# Fitting an antibody Fv to the OCT domain of Obg

This site asks a binder to cover exposed hydrophobic side chains while accommodating charges of both signs right beside them. It lies on the OCT domain of the GTPase Obg from Fervidobacterium nodosum, where a helical surface mixes methionine, phenylalanine and leucine with lysines and carboxylates, next to a short stretch of strand.

Target sequence: LVLPDRVDIKILKNDKGEFIVESEYIKSYLEKYKMEAKFMLEDVLDILQKNGLDEKLKKAGAKDGDTVWVEGVDFIFKE

Starting Fv: VH: QVQLVQSGAEVKKPGASVKVSCKASGYTFTDSLINWVRQAPRQGLEWMGMIDADGGNTRYAQKFKDRVTMTRDTSTSTVYMELSSLRSEDTAVYYCARDDIYQPFAPLDYWGQGTLVTVSS VL: DIVMTQTPLSLSVTPGQPASISCRSSESLVDRKGFNYLYWYLHKPGQPPQLLIYLASKRFSGVPDRFSGSGSGTDFTLKISRVEAEDVGVYYCMQARQYPLTFGGGTKVEIK

Co-folded model of the target and the binder:
């Protein structure tokens, strides 16, 4: 089962070696709800994780303790 | 070099209206929401509402919803806040402040310099 | 509306010494993933307010590492490890868990 265009996840790296998570779906989601619900970071991470975020980060070379950025928020990768 | 520059101080009589402007520069104006926050003398900060610079949709705090109107002009990258039926308790410094739609979890990241509105008879 | 309570109302600090400011909310600010929608702002004399800390503990761009935020749920702290003259001003906490956005009453920090 493949759902590639529903939730695109692109992994980039910055100059510090940190991972940047980008998704046009998430951008559209946040744009749609920007005037409604103020805080959807919990939902953003749920969506990304359901769509293979952890696997894509591992493929891009992320290891335990590496920094990952989602929508301007950093957190530590575990796994 | 995000910058929000507000219009100058105003002196108004009770019952009048005031319209304060906030001009944005250093970023793509339509990629933002603009909030308005005021501070009365010896009081805390009070959120009044916000406007989406793209499309012009608004959300107003319940306290102000019958008296406040926020608009924007994309051609000048400017937001306006109009407060009508002014009372002496509306004397305050009024600030605009930005939410970047690409950093939605760090709201009110850059603020204008403030506009003093004095309401006196 | 979520009520935000700051203490103390003012601090007078010897340069180079630490300062600590408390902020409490009437409702929990933490989400299912452990993020706290609590923010710290500094209003220096003659300048626009500036964002210092977002999501309770994260420093905004350009903010020195002597500023740190901590706390979760309803109880939050801003610490300045070594106060400098440039840190003088009024500090505000703010919650963005829900609308309306609400602020604490402010803590004035001075050099003695």
């Amino acid at each position: 089962l493949v759902l590639p265009d529903r939730v695109d996840i692109k992994i980039l790296k910055n100059d510090k070696g940190e991972f940047i998570v980008e998704s046009e779906y998430i951008k559209s989601y946040l744009e749609k709800y920007k005037m409604e619900a103020k805080f959807m970071l919990e939902d953003v991470l749920d969506i990304l994780q359901k769509n293979g975020l952890d696997e894509k980060l591992k493929k891009a070379g992320a290891k335990d303790g590496d920094t990952v950025w989602v929508e301007g928020v950093d957190f530590i990768f575990k796994e | 070099q995000v910058q929000l520059v507000q219009s100058g101080a105003e002196v108004k009589k009770p019952g009048a209206s005031v319209k304060v402007s906030c001009k944005a520069s250093g970023y793509t104006f339509t990629d933002s929401l603009i909030n308005w926050v005021r501070q009365a003398p010896r009081q805390g900060l009070e959120w009044m509402g916000m406007i989406d610079a793209d499309g012009g949709n608004t959300r107003y705090a319940q306290k102000f919803k019958d008296r406040v109107t926020m608009t924007r002009d994309t051609s000048t990258s400017t937001v306006y806040m109009e407060l009508s039926s002014l009372r002496s308790e509306d004397t305050a410094v009024y600030y605009c402040a930005r939410d970047d739609i690409y950093q939605p979890f760090a709201p009110l990241d850059y603020w204008g310099q403030g506009t003093l509105v004095t309401v006196s008879s | 509306d979520i009520v935000m309570t700051q203490t103390p109302l003012s601090l007078s600090v010897t340069p180079g010494q630490p300062a600590s400011i408390s902020c409490r909310s009437s409702e929990s600010l933490v989400d299912r993933k452990g993020f706290n929608y609590l923010y710290w702002y500094l209003h220096k004399p003659g300048q626009p307010p500036q964002l210092l800390i977002y999501l309770a503990s994260k420093r905004f761009s350009g903010v020195p590492d002597r500023f740190s935020g901590s706390g979760s749920g309803t109880d939050f702290t801003l610490k300045i490890s070594r106060v400098e003259a440039e840190d003088v001003g009024v500090y505000y906490c703010m919650q963005a868990r829900q609308y309306p956005l609400t602020f604490g009453g402010g803590t004035k920090v001075e050099i003695k």

All structures and outcomes here are computed, and none has been confirmed by experiment. Numbering is sequential along each chain, with no antibody scheme applied. Binder residues are marked VH or VL, and unmarked residues belong to the target.

In the starting model, VH covers Lys34 and Met35, pairs VH Asp99 with Lys38, and sets VH Phe105 among Phe39, Met40, Leu41 and Val73. CDR-L1 faces Glu42 and Asp46, while CDR-L2 reaches the strand.

## VL F60A

VL F60A is predicted to be neutral. Neither side chain at this CDR-L2 position makes a persistent contact with the target, which probably explains why the ring is dispensable. The starting design remains the current lead.

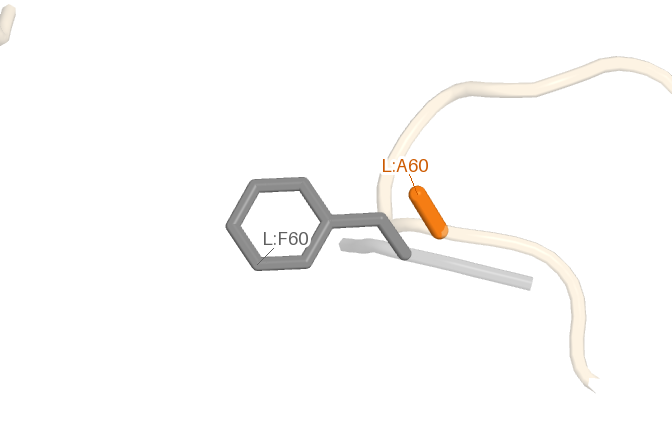
VL F60A has no target residue near enough to draw; close-ups show the old side chain in gray, the new one in orange and target residues in blue. These views use one predicted model apiece and draw its polar contacts as dashes; the discussion ignores those that don't recur across predictions.

## VL Q98M

The calculation is indifferent to VL Q98M. Methionine reaches from CDR-L3 to Phe39, where glutamine has no lasting partner, but VH Phe105 loses that same ring. Gain and loss may cancel, and the mutation is not kept.

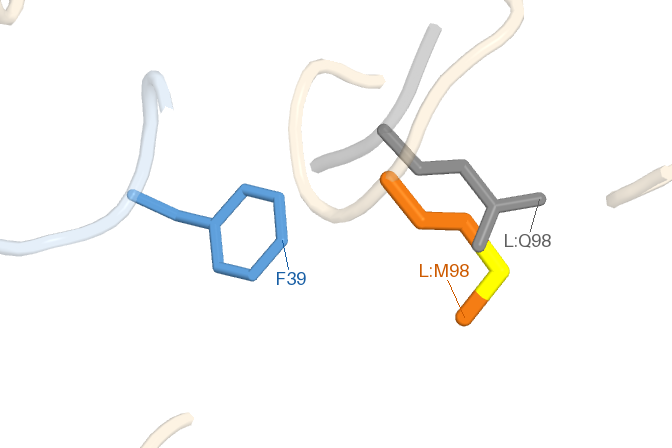
VL Q98M beside target Phe39.

## VL D31L

VL D31L outperforms the starting design in silico and becomes the current lead. The CDR-L1 aspartate lies against the like-charged Glu42, whereas leucine rests on Phe39. Elsewhere, VH Asp54 gains a salt bridge to Lys34 and VH Pro104 meets Ala37, while VL Arg32 loses its bridge to Glu42. The benefit may come from this wider rearrangement as much as from removing a charge.

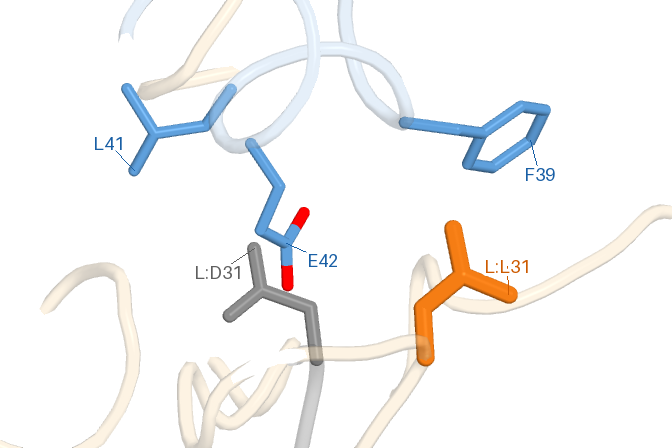
VL D31L with target Phe39, Leu41 and Glu42.

## VL Y99F

Predicted affinity is essentially unchanged by VL Y99F, so the current lead stands. The CDR-L3 ring still covers Met35 and Phe39 but can no longer hydrogen-bond to Lys38 or the Met35 backbone. Those bonds seem to offer little net benefit.

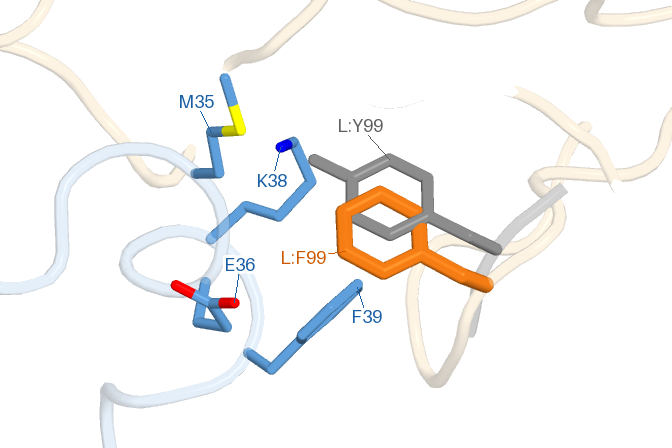
VL Y99F with target Met35, Glu36, Lys38 and Phe39.

## VL L55F

VL L55F comes out neutral in the calculation and is set aside. Leucine in CDR-L2 already touches Val73, and phenylalanine extends that contact to Leu41. Because other binder rings already cover Leu41, the addition may be redundant.

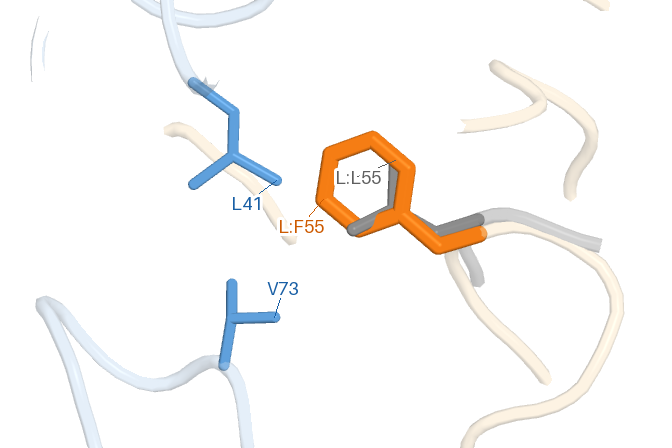
VL L55F beside target Leu41 and Val73.

## VH G55D, Y102F and P104A with VL L101P

Together, VH G55D, Y102F and P104A and VL L101P slightly underperform in silico and are dropped. VH Asp55 only grazes Lys34. VH Phe102 stays against Glu31 without the tyrosine's hydrogen bond, VH Ala104 keeps the contact with Ala37, and VL Pro101 gives up a marginal one with Lys38. The lost bond or the altered prolines, which constrain loop shape, could be responsible, but no mutation is isolated.

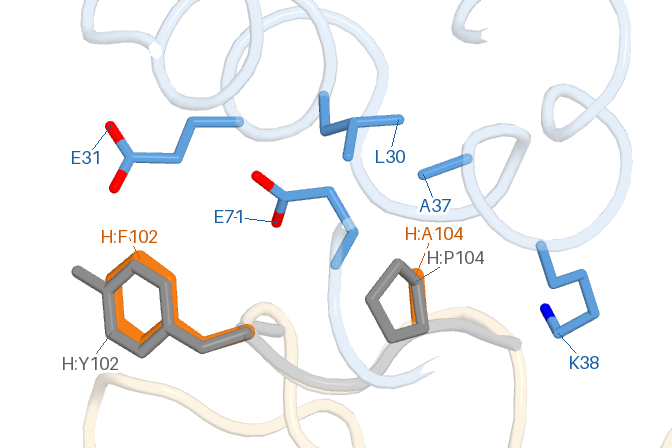
VH P104A and Y102F with target Leu30, Glu31, Ala37, Lys38 and Glu71.

## VH N57D and D100N with VL K33Y and Y99F

The combination of VH N57D and D100N with VL K33Y and Y99F is expected to enhance affinity slightly, and all four pass into the current lead. VL Lys33 touches Glu42 and forms a salt bridge with Asp46. Tyrosine instead hydrogen-bonds to Asp46 and lies across Glu42, Leu45 and Asp46, a plausible fit for a partly acidic, partly hydrophobic helix.

VL Phe99 keeps only Phe39, VH residue 57 still just brushes Met35, and VH residue 100 has no stable partner in either form. Meanwhile, VL Leu31 moves from Phe39 to Leu41 and Glu42, and VL Arg32 regains its bridge to Glu42. The credit belongs to the set as a whole.

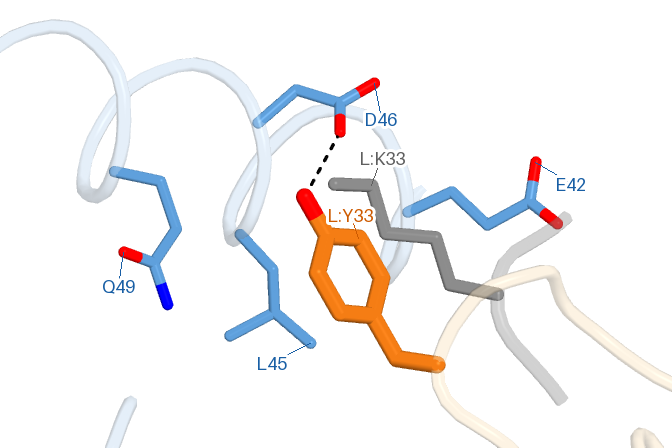
VL K33Y, with the old binder superimposed on the new pose, beside target Glu42, Leu45, Asp46 and Gln49.

## VL L31D

The reversion VL L31D is favored by the calculation and gives the new current lead. Aspartate loses the leucine's contact with Leu41 and again sits close to Glu42. Around it, VL Phe35 gains Phe75, while VL Tyr37 settles against Leu41 and switches its backbone hydrogen bonding from Phe39 and Leu41 to Glu42.

The same exchange is thus favored in opposite directions in different backgrounds. Charge repulsion cannot explain both results, and the preference probably depends on how the surrounding loop is seated.

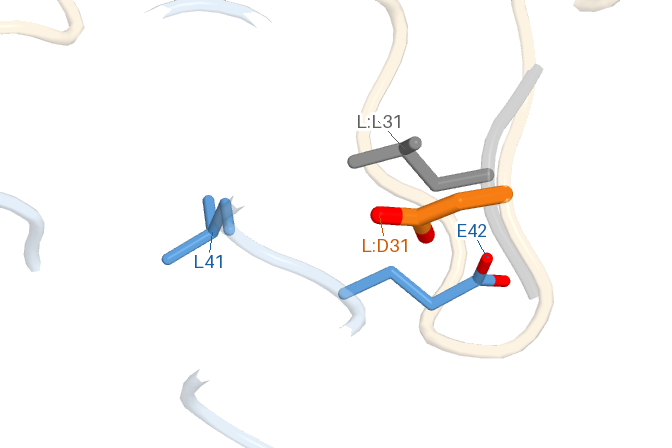
VL L31D beside target Leu41 and Glu42.

## VL F99A

VL F99A performs on a par with the current lead in silico and is not adopted. Alanine still reaches Phe39, although VL Tyr37 and VL Ala96 lose their contacts with it. A large side chain appears unnecessary here.

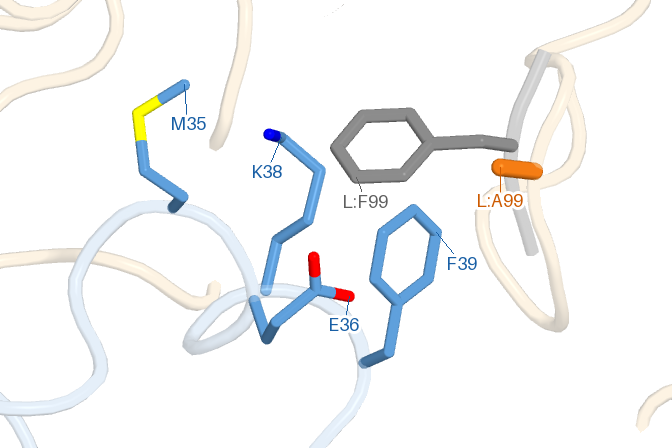
VL F99A with target Met35, Glu36, Lys38 and Phe39.

## VL F35L

No real change in affinity is expected from VL F35L. Leucine holds Leu41 and Phe75 but lets go of Leu45 and Val73, suggesting that partial hydrophobic cover of this patch suffices. The current lead keeps phenylalanine.

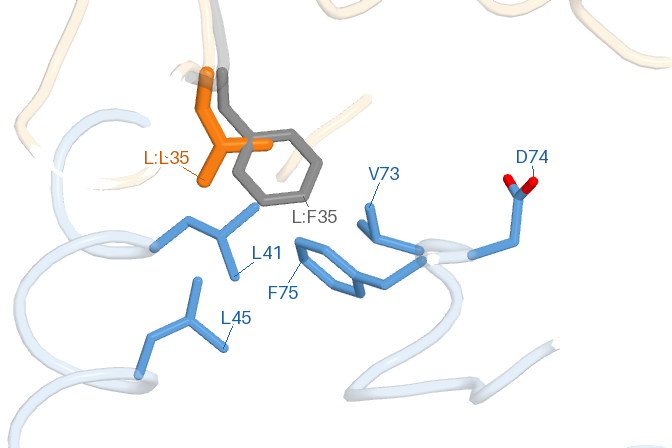
VL F35L with target Leu41, Leu45, Val73, Asp74 and Phe75.

## VH D57N with VL D31G, Y33K and F99Y

The mutant carrying VH D57N and VL D31G, Y33K and F99Y is slightly disfavored by the calculation and goes no further. VH Asn57 remains marginal at Met35, and VL Gly31 hardly reaches Glu42. VL Lys33 restores the bridge to Asp46, and VL Tyr99 restores hydrogen bonds to Lys38 and the Met35 backbone. However, VL Arg32 loses its bridge to Glu42, and VL Phe35 leaves Val73 and Phe75. A less well seated CDR-L1 is one possible reading.

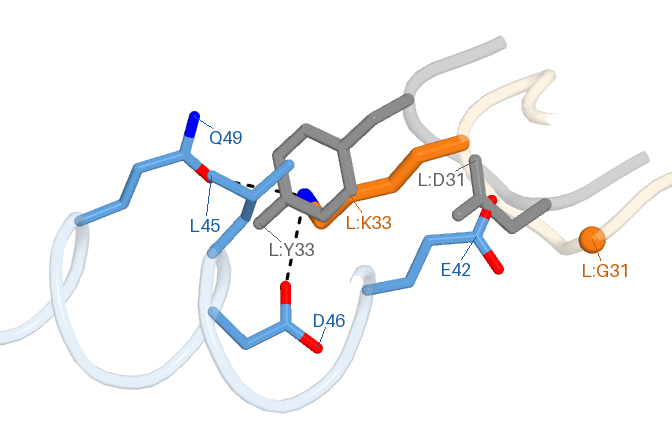
VL Y33K and D31G with target Glu42, Leu45, Asp46 and Gln49.

## VH P104Y

For VH P104Y, the prediction is neutral and the current lead is unchanged. Tyrosine in CDR-H3 keeps the proline's contact with Ala37 and adds Leu30. The bridge from VH Asp54 to Lys34 disappears, and the extra bulk brings no evident net return.

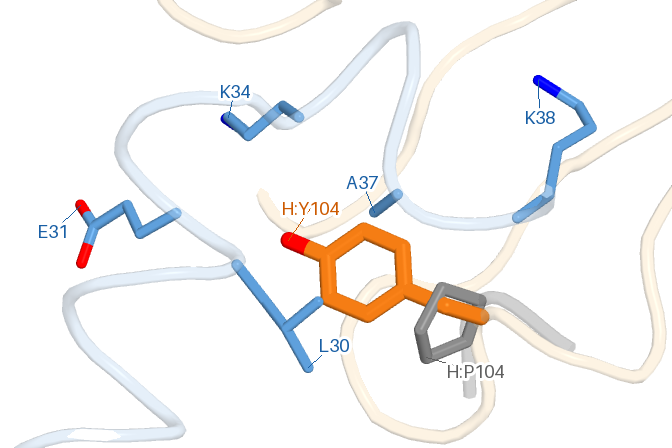
VH P104Y with target Leu30, Glu31, Lys34, Ala37 and Lys38.

## VL Y33W

VL Y33W is neither favored nor disfavored by the calculation, so tyrosine stays. Tryptophan likewise covers Glu42, Leu45 and Gln49 and hydrogen-bonds to Asp46, though VL Arg32 loses its bridge to Glu42. Either aromatic hydrogen-bond donor seems to suit this helix.

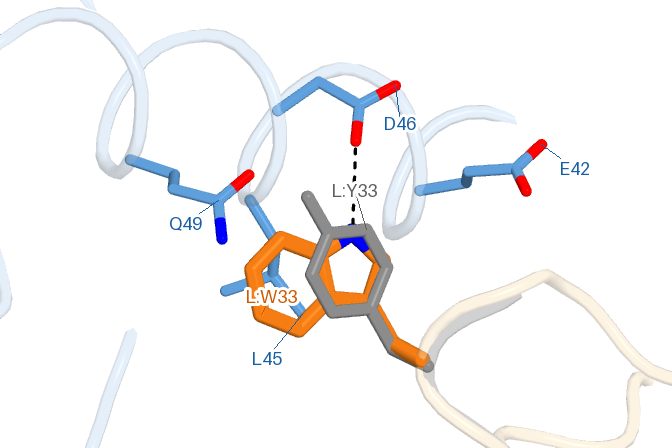
VL Y33W against target Glu42, Leu45, Asp46 and Gln49.

## VL F99Y

Restoring the hydroxyl with VL F99Y is predicted to be neutral and is not carried forward. The ring stays on Phe39, and the hydrogen bonds to Lys38 and the Met35 backbone return. As the opposite swap also suggests, they may only repay the cost of taking polar groups out of water.

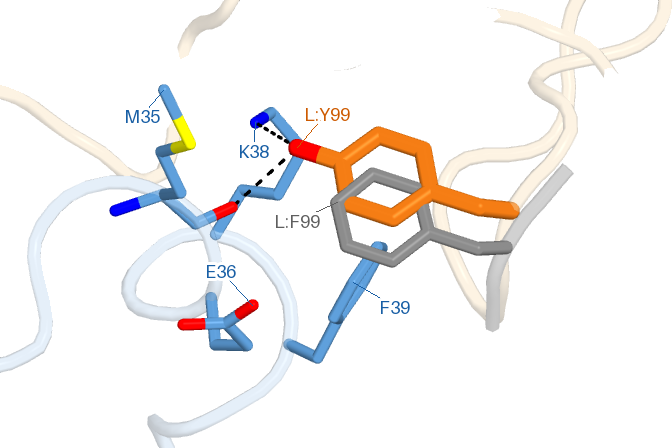
VL F99Y with target Met35, Glu36, Lys38 and Phe39.

## VH D57N with VL Y33K, F99Y and L101D

Combining VH D57N with VL Y33K, F99Y and L101D is predicted to be slightly deleterious, and the current lead stands. VH Asn57 still skims Met35, VL Lys33 pairs with Asp46, and VL Tyr99 bonds to the Met35 backbone. VL Asp101 trades the leucine's contact with Phe39 for a salt bridge to Lys38, but VH Asp99 loses its own, so the lysine merely changes partners. VL Phe35 again leaves Val73 and Phe75. The cost cannot be assigned to any single mutation.

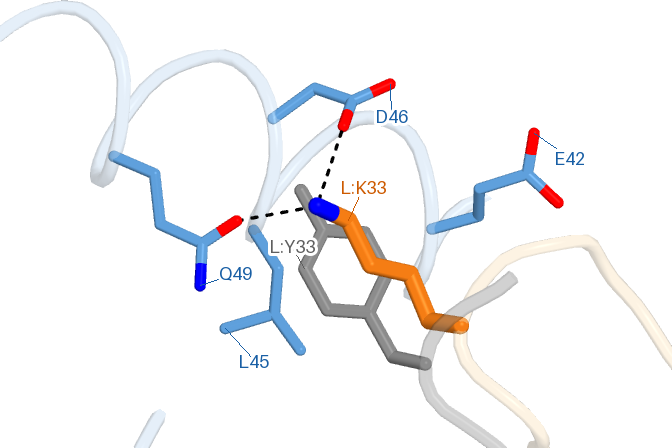
VL Y33K with target Glu42, Leu45, Asp46 and Gln49.

## VL F99L

VL F99L leaves computed affinity about where it is and is not retained. Leucine meets Phe39 just as phenylalanine, tyrosine and alanine do, consistent with a permissive position.

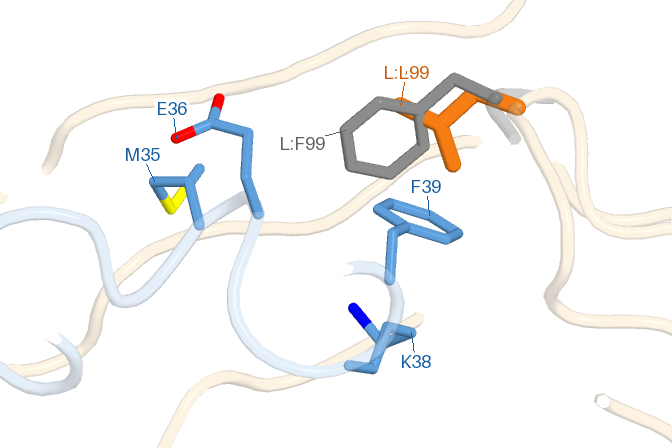
VL F99L with target Met35, Glu36, Lys38 and Phe39.

## VH D54W

In silico, VH D54W matches the current lead without replacing it. A CDR-H2 salt bridge to Lys34 gives way to a glancing tryptophan contact. VH Asp52 also pairs with that lysine, which may make the second carboxylate expendable.

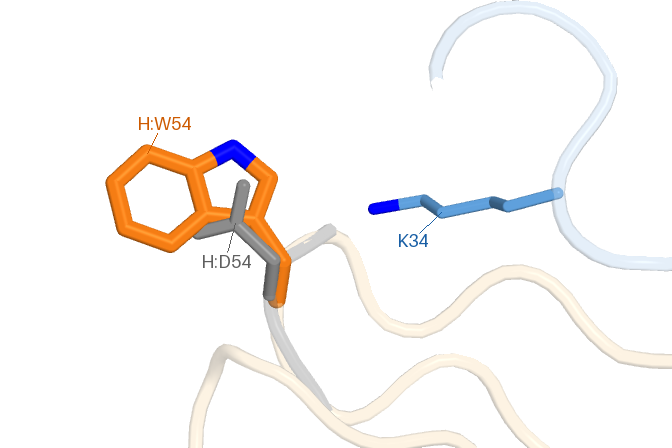
VH D54W beside target Lys34.

## VL K58H

VL K58H is expected to have little effect on affinity, and lysine is kept. The lysine forms a salt bridge with Asp74 and bonds to its backbone, while histidine offers a hydrogen bond to the same residue. A polar partner appears sufficient on this strand.

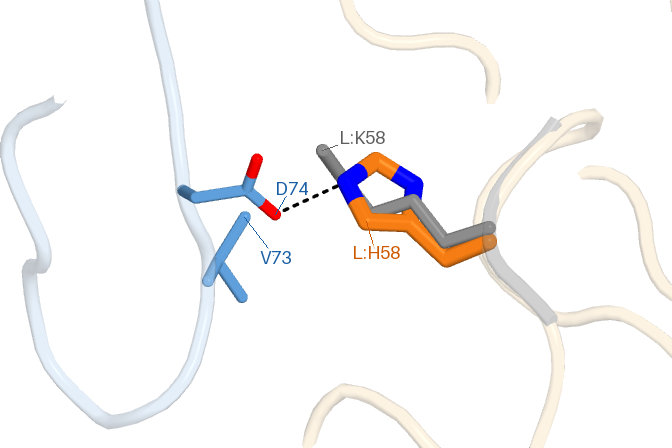
VL K58H beside target Val73 and Asp74.

## VL A96D

VL A96D is expected to reduce affinity and is rejected. Alanine in CDR-L3 fits against Lys38 and Phe39. Aspartate loses Phe39 and touches Lys38 without forming a salt bridge. VH Pro107 also comes off Lys38, and VH Leu33 and VH Asp52 lose their packing against Lys34. The likely problem is a poorly compensated charge in a tight space, disturbing the neighbouring VH contacts.

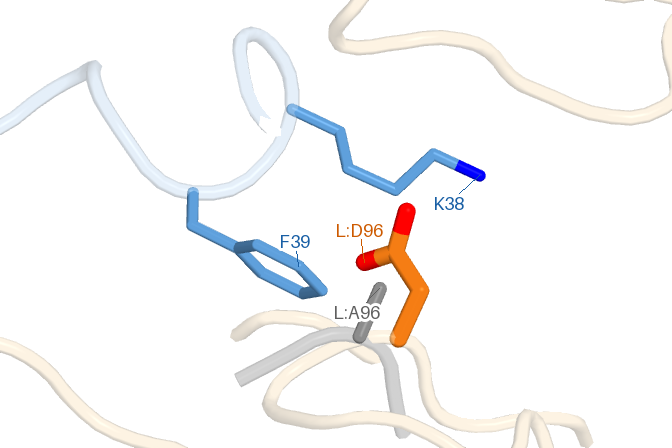
VL A96D beside target Lys38 and Phe39.

## The resulting design and the target's preferences

The best design is the lead obtained with VL L31D: VH: QVQLVQSGAEVKKPGASVKVSCKASGYTFTDSLINWVRQAPRQGLEWMGMIDADGGDTRYAQKFKDRVTMTRDTSTSTVYMELSSLRSEDTAVYYCARDNIYQPFAPLDYWGQGTLVTVSS VL: DIVMTQTPLSLSVTPGQPASISCRSSESLVDRYGFNYLYWYLHKPGQPPQLLIYLASKRFSGVPDRFSGSGSGTDFTLKISRVEAEDVGVYYCMQARQFPLTFGGGTKVEIK

It differs from the start by VH N57D and D100N and VL K33Y and Y99F, with VL residue 31 back at aspartate. It far outperforms the starting Fv in silico, and its interface is predicted with confidence.

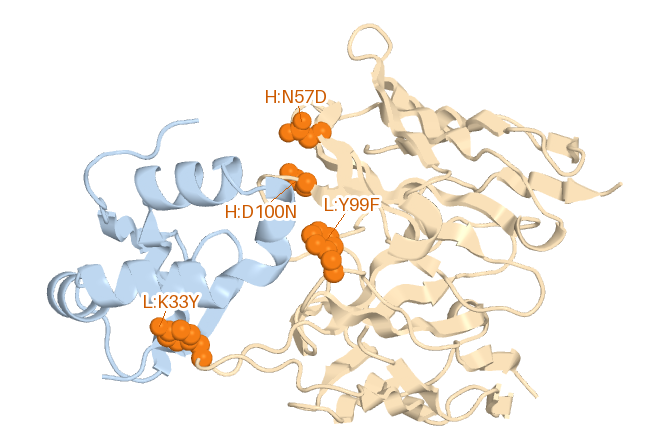
The final complex, with the target in pale blue, the binder in pale orange and side chains that differ from the start as orange spheres.

The predictions favor hydrophobic cover of the centre of the site. VH Phe105 lies on Leu30, Met40, Leu41 and Val73, and VL Phe35 spans helix and strand, where leucine also serves. VL Tyr37 and CDR-L3 surround Phe39, while VH Leu33 and VH Met50 cover Met35. The surrounding charges are met by VH Asp52 at Lys34, VH Asp99 at Lys38, VH Arg59 at Glu36, VL Arg32 at Glu42 and Asp46, and lysine or histidine at VL 58 for Asp74. Many of these positions are never mutated, so their roles rest on modelled contacts alone.

At VL 33, the best-ranked designs carry an aromatic hydrogen-bond donor, though its advantage over lysine is never tested in isolation. VL 99 accepts small, aliphatic or aromatic side chains, and the choice at VL 31 depends on the background. The predictions favor keeping alanine over aspartate at VL 96 and give no support to crowding more carboxylates around Lys38. Nor do they reward extra bulk at VL 55 or VH 104 simply because it adds a contact.